# Designing a minibinder against a DeoR family transcriptional regulator

An asparagine in a short loop between two helices is the landmark of this site on a DeoR family transcriptional regulator. A pair of threonines follows it, and then a pair of lysines. The binder is a helical protein of 80 residues.

Target sequence: MELNERQIKAVLYVKERGKITNKEYQEINNTTKKTASRDLSVLVEKEILKQIGETGKGTHYVLIKREPIGDKGDKKET

Starting binder: SMELKRLAKKLDTLIALAQNAINRVKDKKGIADLKNILDNAQEVRALAKAGKVGEEDLDDYRNFVSEMTKKIAAIEKADQ

Modelled complex:
């Protein structure tokens, strides 16, 4: 199961900007809130993004930090 | 049902706007955005015609039509 074009664009957006909201997802992909919610939920389920906040306007999504091969010294966890 | 018919008509207008803009815009990025808008508008229209749009989704879809209409106009203006 690979990411669709909308989801790939969103991941790249998060890599560049640090986060994405549902509204930003809608804007970059020219789609509805419902489609954005579904697509973002899939990204969270696949452990590519992490949802910050649960309700309201504070909800946004960030990359789940994975340790790259050979990067053992990551001491910043907050 | 009457609200769904109104939404479908608004989507017909949006689709026509996107198709016409595709014929006029020269910028490749602009054309790609317009085709993406067209594809998404056609999908939402199909849902509206099939009665698969619930009342809770009407505002979302009206907002989609409004925002995509503005974006088409902005793409055309930027191409000039």
């Amino acid at each position: 199961m690979e990411l669709n074009e909308r989801q790939i664009k969103a991941v790249l957006y998060v890599k560049e900007r640090g986060k994405i909201t549902n509204k930003e997802y809608q804007e970059i992909n020219n789609t509805t809130k419902k489609t954005a919610s579904r697509d973002l939920s899939v990204l969270v389920e696949k452990e590519i993004l992490k949802q910050i906040g649960e309700t309201g306007k504070g909800t946004h999504y960030v990359l789940i930090k994975r340790e790259p091969i050979g990067d053992k010294g990551d001491k910043k966890e907050t | 049902s009457m609200e769904l018919k109104r939404l479908a008509k608004k989507l017909d207008t949006l689709i026509a706007l996107a198709q016409n803009a595709i014929n006029r815009v020269k910028d490749k990025k602009g054309i790609a955005d317009l085709k993406n808008i067209l594809d998404n508008a056609q999908e939402v229209r199909a849902l509206a015609k099939a009665g698969k749009v619930g009342e809770e989704d009407l505002d979302d879809y009206r907002n989609f039509v409004s925002e995509m209409t503005k974006k088409i106009a902005a793409i055309e203006k930027a191409d000039q």

Every structure and outcome here is computed, not measured, so real binding may differ.

At the outset, the binder's second and third helices face the site, with Asn36, Ile37, Asn40, Met68 and Lys71 gathered around the target's Asn30. Each candidate is made from the running best and compared with it.

## 1. Does D60N/N63F improve predicted recognition of the target?

No, predicted recognition worsens sharply. In the starting binder, Asp60 rests against the target's Thr32 and Lys33 and hydrogen-bonds to the backbone of Lys33 and Lys34, while the binder's Asn63 only grazes the target's Gln26. The candidate, which removes a charge and adds an aromatic ring, cannot be placed reliably on the target. Either mutation could be responsible.

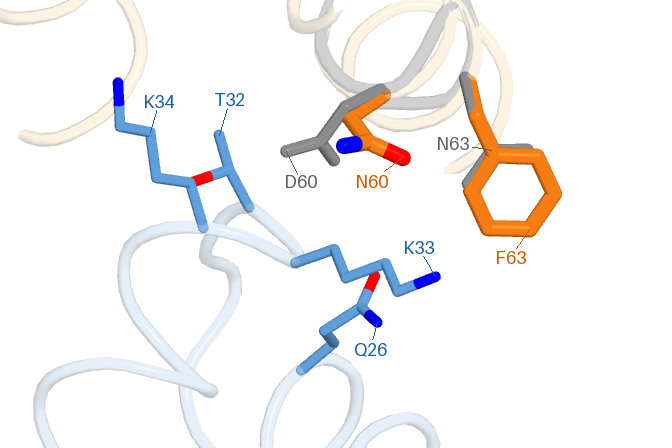
D60N/N63F laid onto the earlier design's pose near the target's Gln26, Thr32, Lys33 and Lys34, with old side chains gray, new ones orange and target residues blue. Here and below, any dashes link polar atoms that lie close in one sampled model; some don't hold up in repeat predictions, and the text doesn't count them.

## 2. Is D33N/K71Q expected to be favourable or unfavourable for binding?

Strongly unfavourable, by prediction. The binder's Lys71 lies against the target's Asn30 and hydrogen-bonds to both it and the backbone of Glu27, whereas the binder's Asp33 just brushes Asn30. No dependable binding arrangement emerges for the candidate. A shorter, neutral glutamine may be unable to replace the lysine, though the paired mutations leave the cause open.

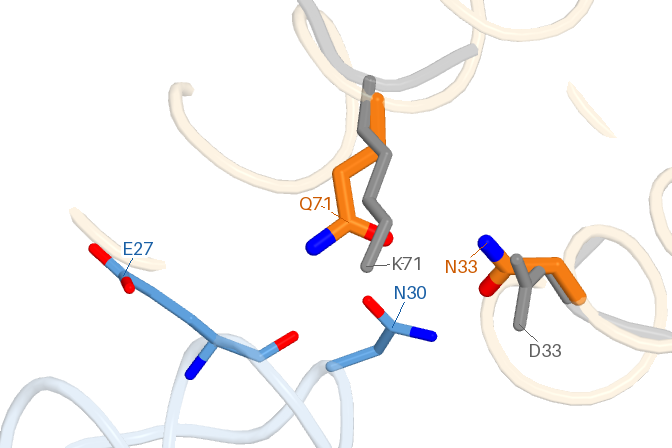
D33N/K71Q laid onto the earlier design's pose, beside the target's Glu27 and Asn30.

## 3. If I introduce D60L, does predicted binding go down?

Yes, it is predicted to drop steeply, and the binder's position becomes uncertain. The target's Lys33 and Lys34 begin a helix, where exposed backbone NH groups typically welcome a carboxylate. Leucine offers neither charge nor hydrogen bonds, which probably explains why it cannot stand in for the binder's Asp60.

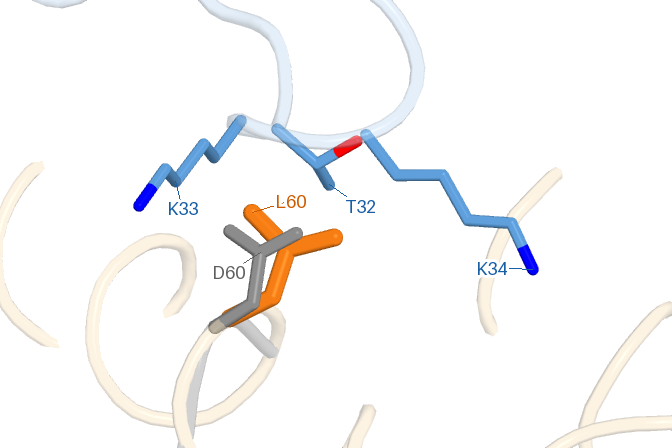
D60L laid onto the earlier design's pose, next to the target's Thr32, Lys33 and Lys34.

## 4. Does E55P/E67K give better modelled recognition of the target?

Yes, modelled recognition improves, and this candidate becomes the running best. Neither glutamate, both in the binder's third helix, has a lasting contact with the target. Pro55 has none either, and Lys67 only skims the target's Gln26, so the contacts say little. Proline may steady the start of the helix, or lysine may suit the target's nearby Glu27 better than an acid does. Both mutations are carried forward.

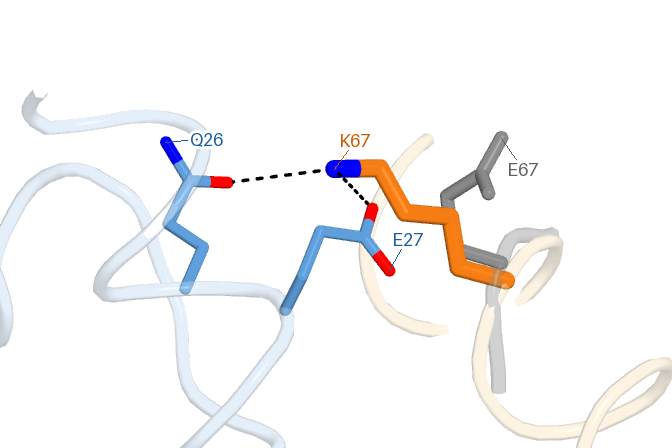
E67K, shown with the target's Gln26 and Glu27.

## 5. Is I31L/D60N favourable or unfavourable for predicted binding?

Very unfavourable: the prediction yields no trustworthy complex. Ile31, in the binder's second helix, makes no regular contact with the target, while Asp60 holds the backbone of the target's Lys33 and Lys34. Asparagine keeps aspartate's shape but loses its charge. Together with the earlier results at position 60, this makes D60N the likelier cause, although I31L is not cleared.

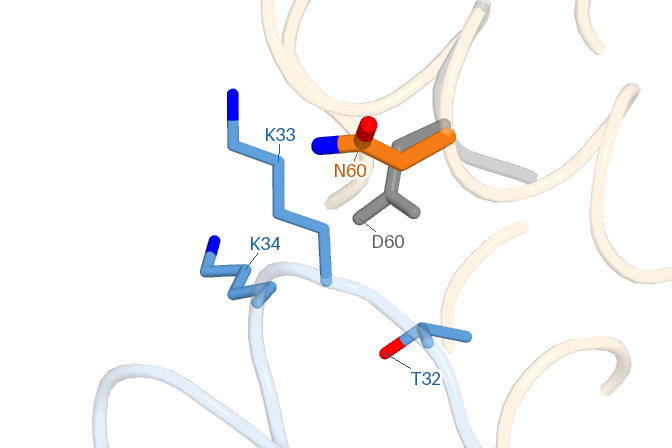
D60N laid onto the earlier design's pose, by the target's Thr32, Lys33 and Lys34.

## 6. So if I introduce K67F, is binding expected to go down?

Yes, a large drop is expected. The binder's Lys67 has only a glancing contact with the target's Gln26, yet with phenylalanine there the binder finds no convincing placement. So small a contact does not account for the loss. This polar edge of the site may prefer a flexible positive side chain to a bulky hydrophobic ring.

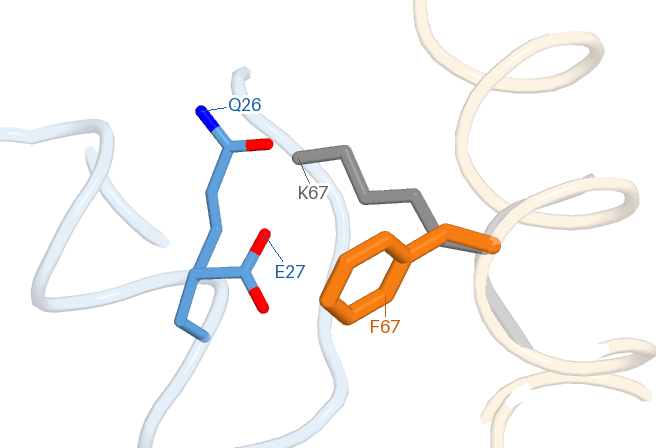
K67F laid onto the earlier design's pose, near the target's Gln26 and Glu27.

## 7. Does K67P/M68Q improve computed recognition?

No, computed recognition is much poorer. In the running best, Lys67 grazes the target's Gln26 and Met68 leans on the target's Asn30; the candidate's contacts cannot be read with confidence. Proline in the middle of a helix tends to bend or break it, and glutamine makes position 68 polar. Either could do the damage.

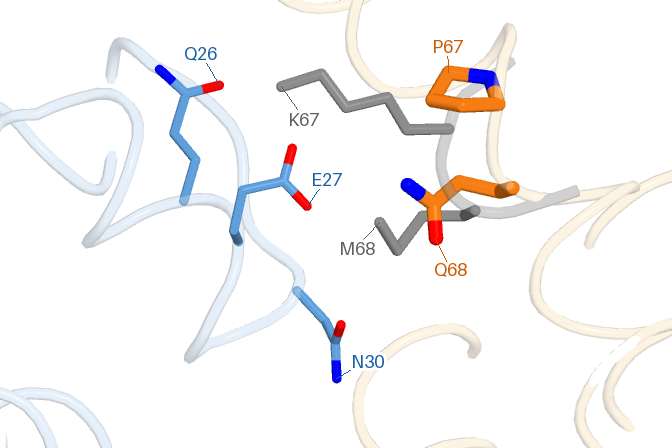
K67P/M68Q laid onto the earlier design's pose, with the target's Gln26, Glu27 and Asn30.

## 8. Is F64W predicted to be favourable or unfavourable for binding?

Unfavourable, according to the prediction. The binder's Phe64 covers the target's Thr31 and Thr32. Tryptophan does the same, reaches Asn30 as well, and hydrogen-bonds to the backbone of Asn30 and Thr31.

Elsewhere, the binder's Asn36, Asn40 and Tyr61 gain contacts with the target's Asn29 backbone, Arg6 and Lys34 respectively, but Asp60 no longer sits against Thr32. The larger ring may disturb the fit there. A richer set of contacts does not guarantee better predicted binding.

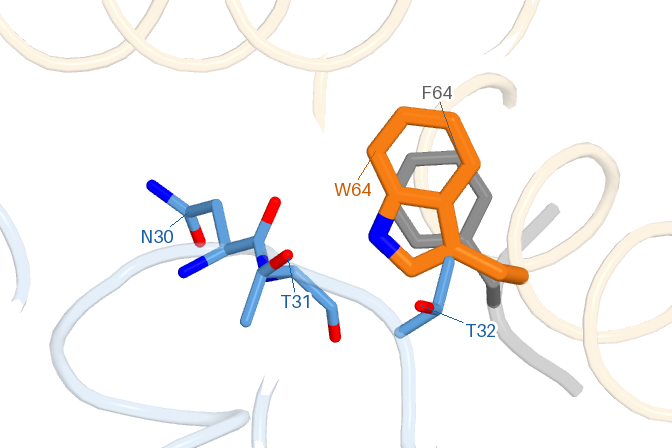
F64W, shown with the target's Asn30, Thr31 and Thr32.

## 9. If I introduce I37V/F64E, does modelled binding go down?

Yes, modelled binding falls a long way, and no reliable arrangement is found. The binder's Ile37 presses on the target's Asn30, and Phe64 on Thr31 and Thr32. Valine shortens one side chain, and glutamate replaces the other with a charge. Loss of nonpolar cover over the loop is a plausible cause, but the effects cannot be separated.

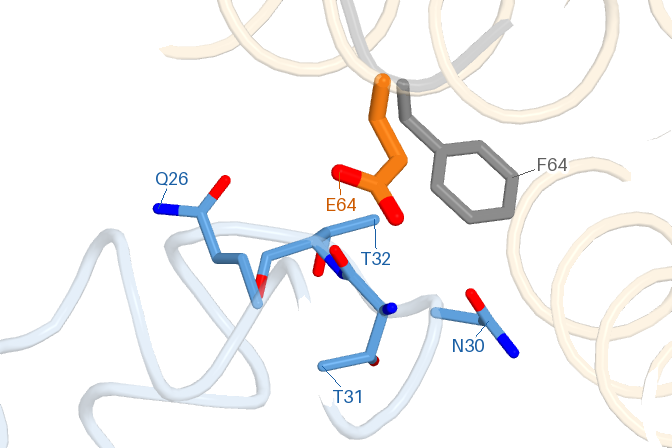
F64E laid onto the earlier design's pose, near the target's Gln26, Asn30, Thr31 and Thr32.

## 10. Does M68N confer improved recognition in the prediction?

No, predicted recognition worsens greatly. The binder's Met68 lies snugly against the target's Asn30, while the shorter asparagine hardly reaches it. This single mutation suggests that a long, nonpolar side chain suits position 68, even though its partner on the target is polar.

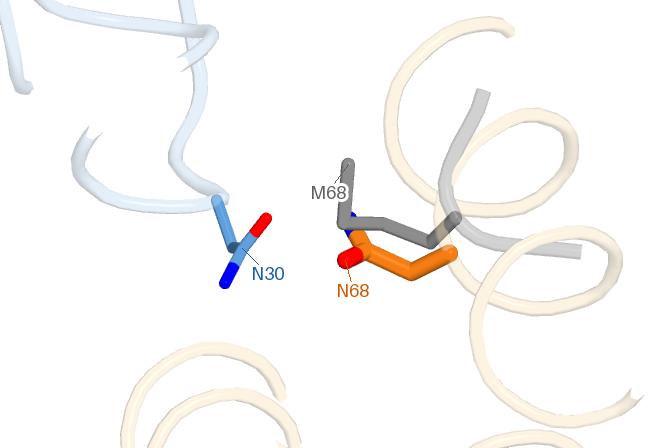
M68N beside the target's Asn30.

## 11. Is N36Q favourable or unfavourable for computed binding?

Favourable: computed binding improves. Asn36, in the binder's second helix, hydrogen-bonds to the target's Asn30. Glutamine keeps that bond, adds bonds to the side chain and backbone of the target's Asn29, and nestles against both residues. The binder's Asp33 also gains a hydrogen bond to Asn30. The extra methylene apparently brings the amide within better reach of the loop, and N36Q joins the running best.

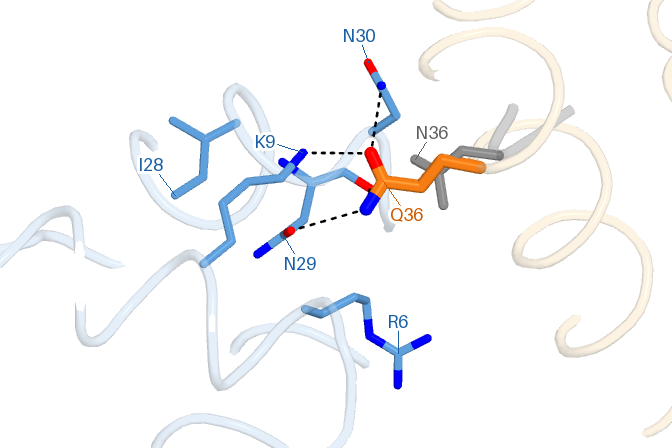
N36Q among the target's Arg6, Lys9, Ile28, Asn29 and Asn30.

## 12. So if I introduce Q36E/D60A, does predicted binding go down?

Yes, it is predicted to fall heavily, with no credible placement left. The binder's Gln36 bonds to the target's Asn29 and Asn30, and glutamate cannot donate hydrogen bonds as an amide does. Alanine, meanwhile, removes the carboxylate with which Asp60 holds the backbone of the target's Lys33 and Lys34. Either loss might be enough.

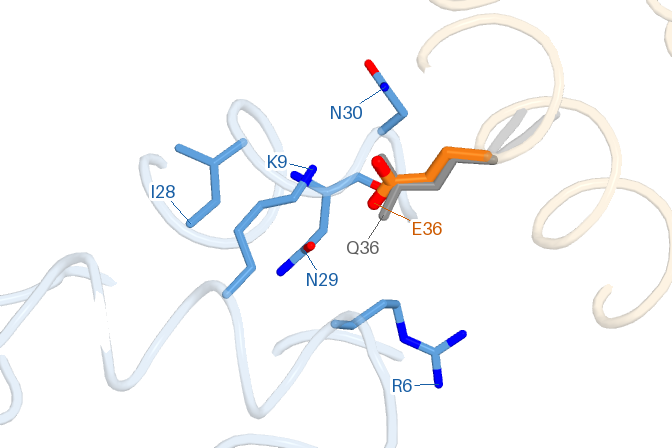
Q36E laid onto the earlier design's pose, near the target's Arg6, Lys9, Ile28, Asn29 and Asn30.

## 13. Is Q36V/F64M expected to improve recognition of the target?

No, recognition is expected to be far weaker, and the modelled complex is unreliable. Valine cannot make the hydrogen bonds of the binder's Gln36 to the target's Asn29 and Asn30. Methionine remains hydrophobic but lacks the flat face that Phe64 lays over the target's threonines. The share of each mutation is unknown.

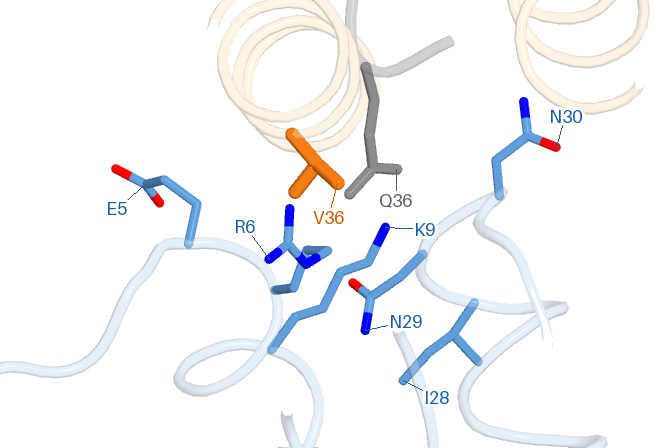
Q36V, shown with the target's Glu5, Arg6, Lys9, Ile28, Asn29 and Asn30.

## 14. Is N40Q/M68Q favourable or unfavourable for modelled binding?

Markedly unfavourable in the model, which cannot position the binder with any certainty. In the running best, Asn40 hydrogen-bonds to the target's Arg6 and the backbone of Asn29 and Asn30, while Met68 rests on Asn30. A longer amide at position 40 may overshoot its partners, but the loss of methionine could equally explain the result.

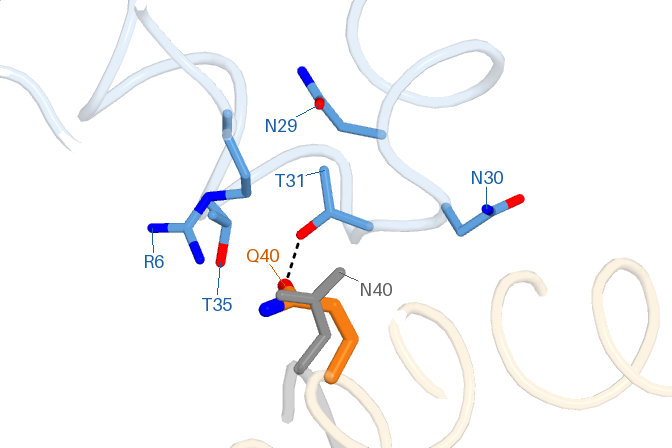
N40Q, shown with the target's Arg6, Asn29, Asn30, Thr31 and Thr35.

## 15. If I introduce D57N, is binding predicted to go down?

Yes, predicted binding drops sharply. Asp57, early in the binder's third helix, lies against the target's Lys34 and forms a salt bridge with it. Asparagine is almost the same size but neutral, and the candidate has no well-defined place on the target. The charge is therefore probably what matters.

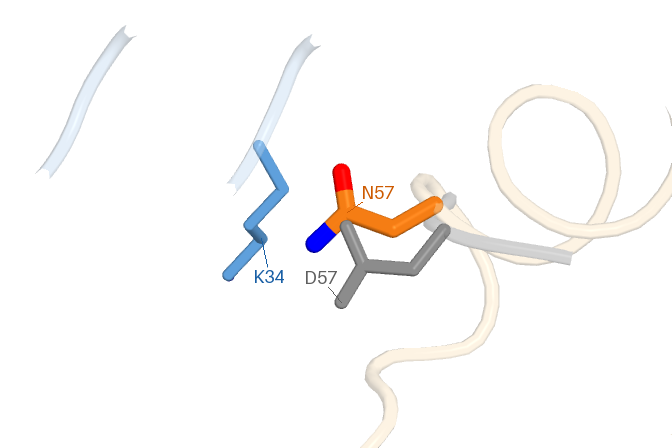
D57N laid onto the earlier design's pose, next to the target's Lys34.

## 16. Does K5R/D33T confer improved predicted recognition?

Yes, predicted recognition improves, and both mutations enter the running best. Position 5, in the binder's first helix, has no persistent target contact as either lysine or arginine. The binder's Asp33 hydrogen-bonds to the target's Asn30, but Thr33 only brushes it, and Gln36 loses its packing against Asn30 while keeping its hydrogen bond. The contacts do not explain the gain, and neither mutation can be credited alone.

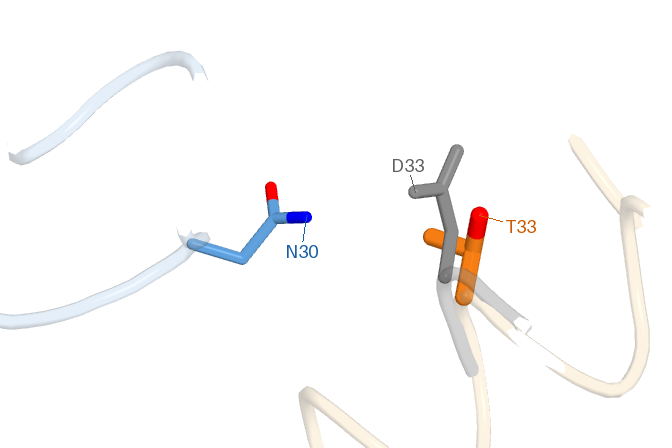
D33T beside the target's Asn30.

## 17. Is N40S/D60V expected to be favourable or unfavourable for binding?

Highly unfavourable, by prediction, and the binder docks differently. In the running best, Asn40 bonds to the target's Arg6 and the backbone of Asn29 and Asn30, and Asp60 to the backbone of Lys33 and Lys34. Ser40 instead bonds to the backbone of the target's Glu5, while Val60 grazes its Met1, Leu3 and Ile8. Removing both polar anchors together seems to release the binder from its original position.

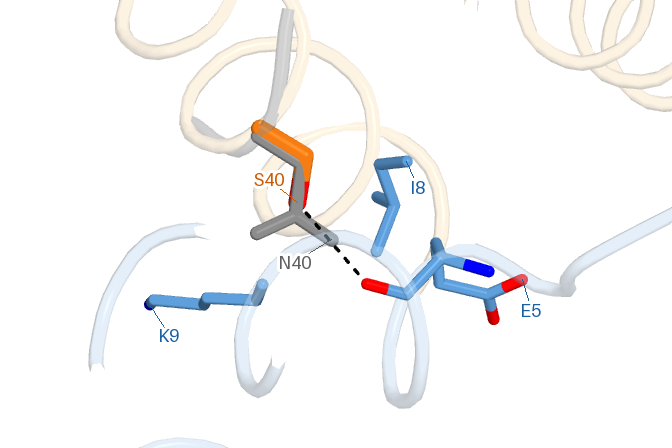
N40S, with the old binder laid onto the new pose, near the target's Glu5, Ile8 and Lys9.

## 18. So if I introduce Q36S/M68H, does computed binding go down?

Yes, computed binding drops. Like Gln36, the binder's Ser36 bonds to the target's Asn30 and the backbone of Asn29, but its packing shifts from Asn29 to Asn30. His68 rests on Asn30 as methionine does. The binder's Asn40 gains packing and a hydrogen bond with the target's Thr31, while Lys71 stops lying against Asn30. The fit around the loop may be looser, though neither mutation is isolated.

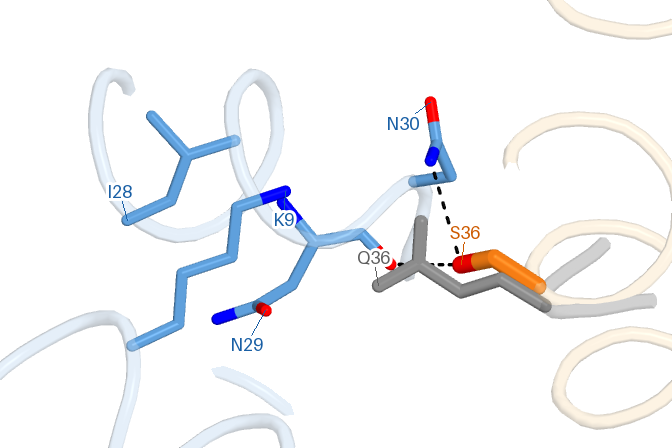
Q36S, shown with the target's Lys9, Ile28, Asn29 and Asn30.

## 19. Does T33L/M68Q improve modelled recognition of the target?

No, modelled recognition is far worse. The binder's Leu33 skims the target's Asn30 just as Thr33 does, and Gln68 sits against it as Met68 does, so the contacts offer no explanation. Every candidate with a polar residue at position 68 fares worse in the predictions, which casts suspicion on M68Q without clearing T33L.

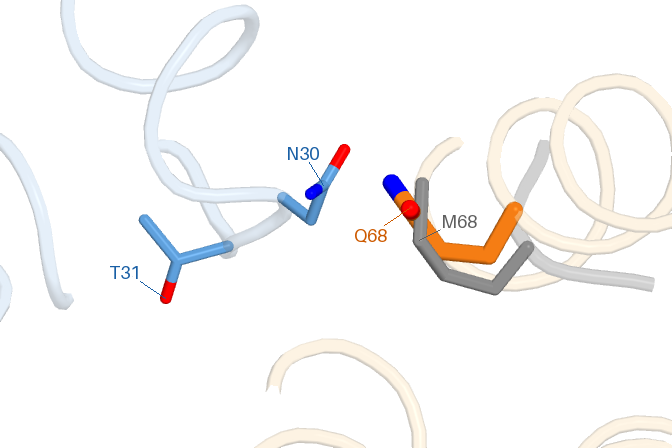
M68Q beside the target's Asn30 and Thr31.

## Which design comes out best?

Candidate 16 does, carrying K5R/D33T/N36Q/E55P/E67K. Its predicted binding is far better than the starting binder's, and its interface is modelled with confidence.

Final binder: SMELRRLAKKLDTLIALAQNAINRVKDKKGIATLKQILDNAQEVRALAKAGKVGPEDLDDYRNFVSKMTKKIAAIEKADQ

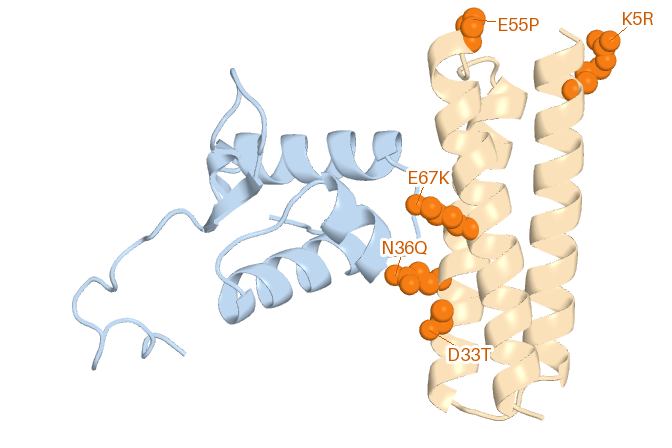
The whole final complex, with the target pale blue, the binder pale orange and side chains that differ from the start as orange spheres.

## What does this target want from a binder?

The predictions favour surrounding the target's Asn30 with a mix of hydrogen bonding and nonpolar packing. Glutamine at binder position 36 reaches both Asn29 and Asn30, and N36Q is the only improvement traced to a single mutation. Asn40 bonds to the loop's backbone and to the target's Arg6, which also forms a salt bridge with the binder's Glu43. Ile37, Met68 and Lys71 close around Asn30, the lysine adding a hydrogen bond. Of these supporting positions, only 68 is tested alone.

Further along, the predictions favour aromatic cover for the target's Thr31 and Thr32, supplied by the binder's Phe64 with help from Tyr61. They also favour two aspartates on the binder: Asp57 for the charge of the target's Lys34, and Asp60 for the backbone of Lys33 and Lys34. At the rim, lysine is preferred to phenylalanine at binder position 67.

They argue against neutralising either aspartate, putting a polar side chain at 68, enlarging Phe64 to tryptophan, or placing proline in the middle of the third helix.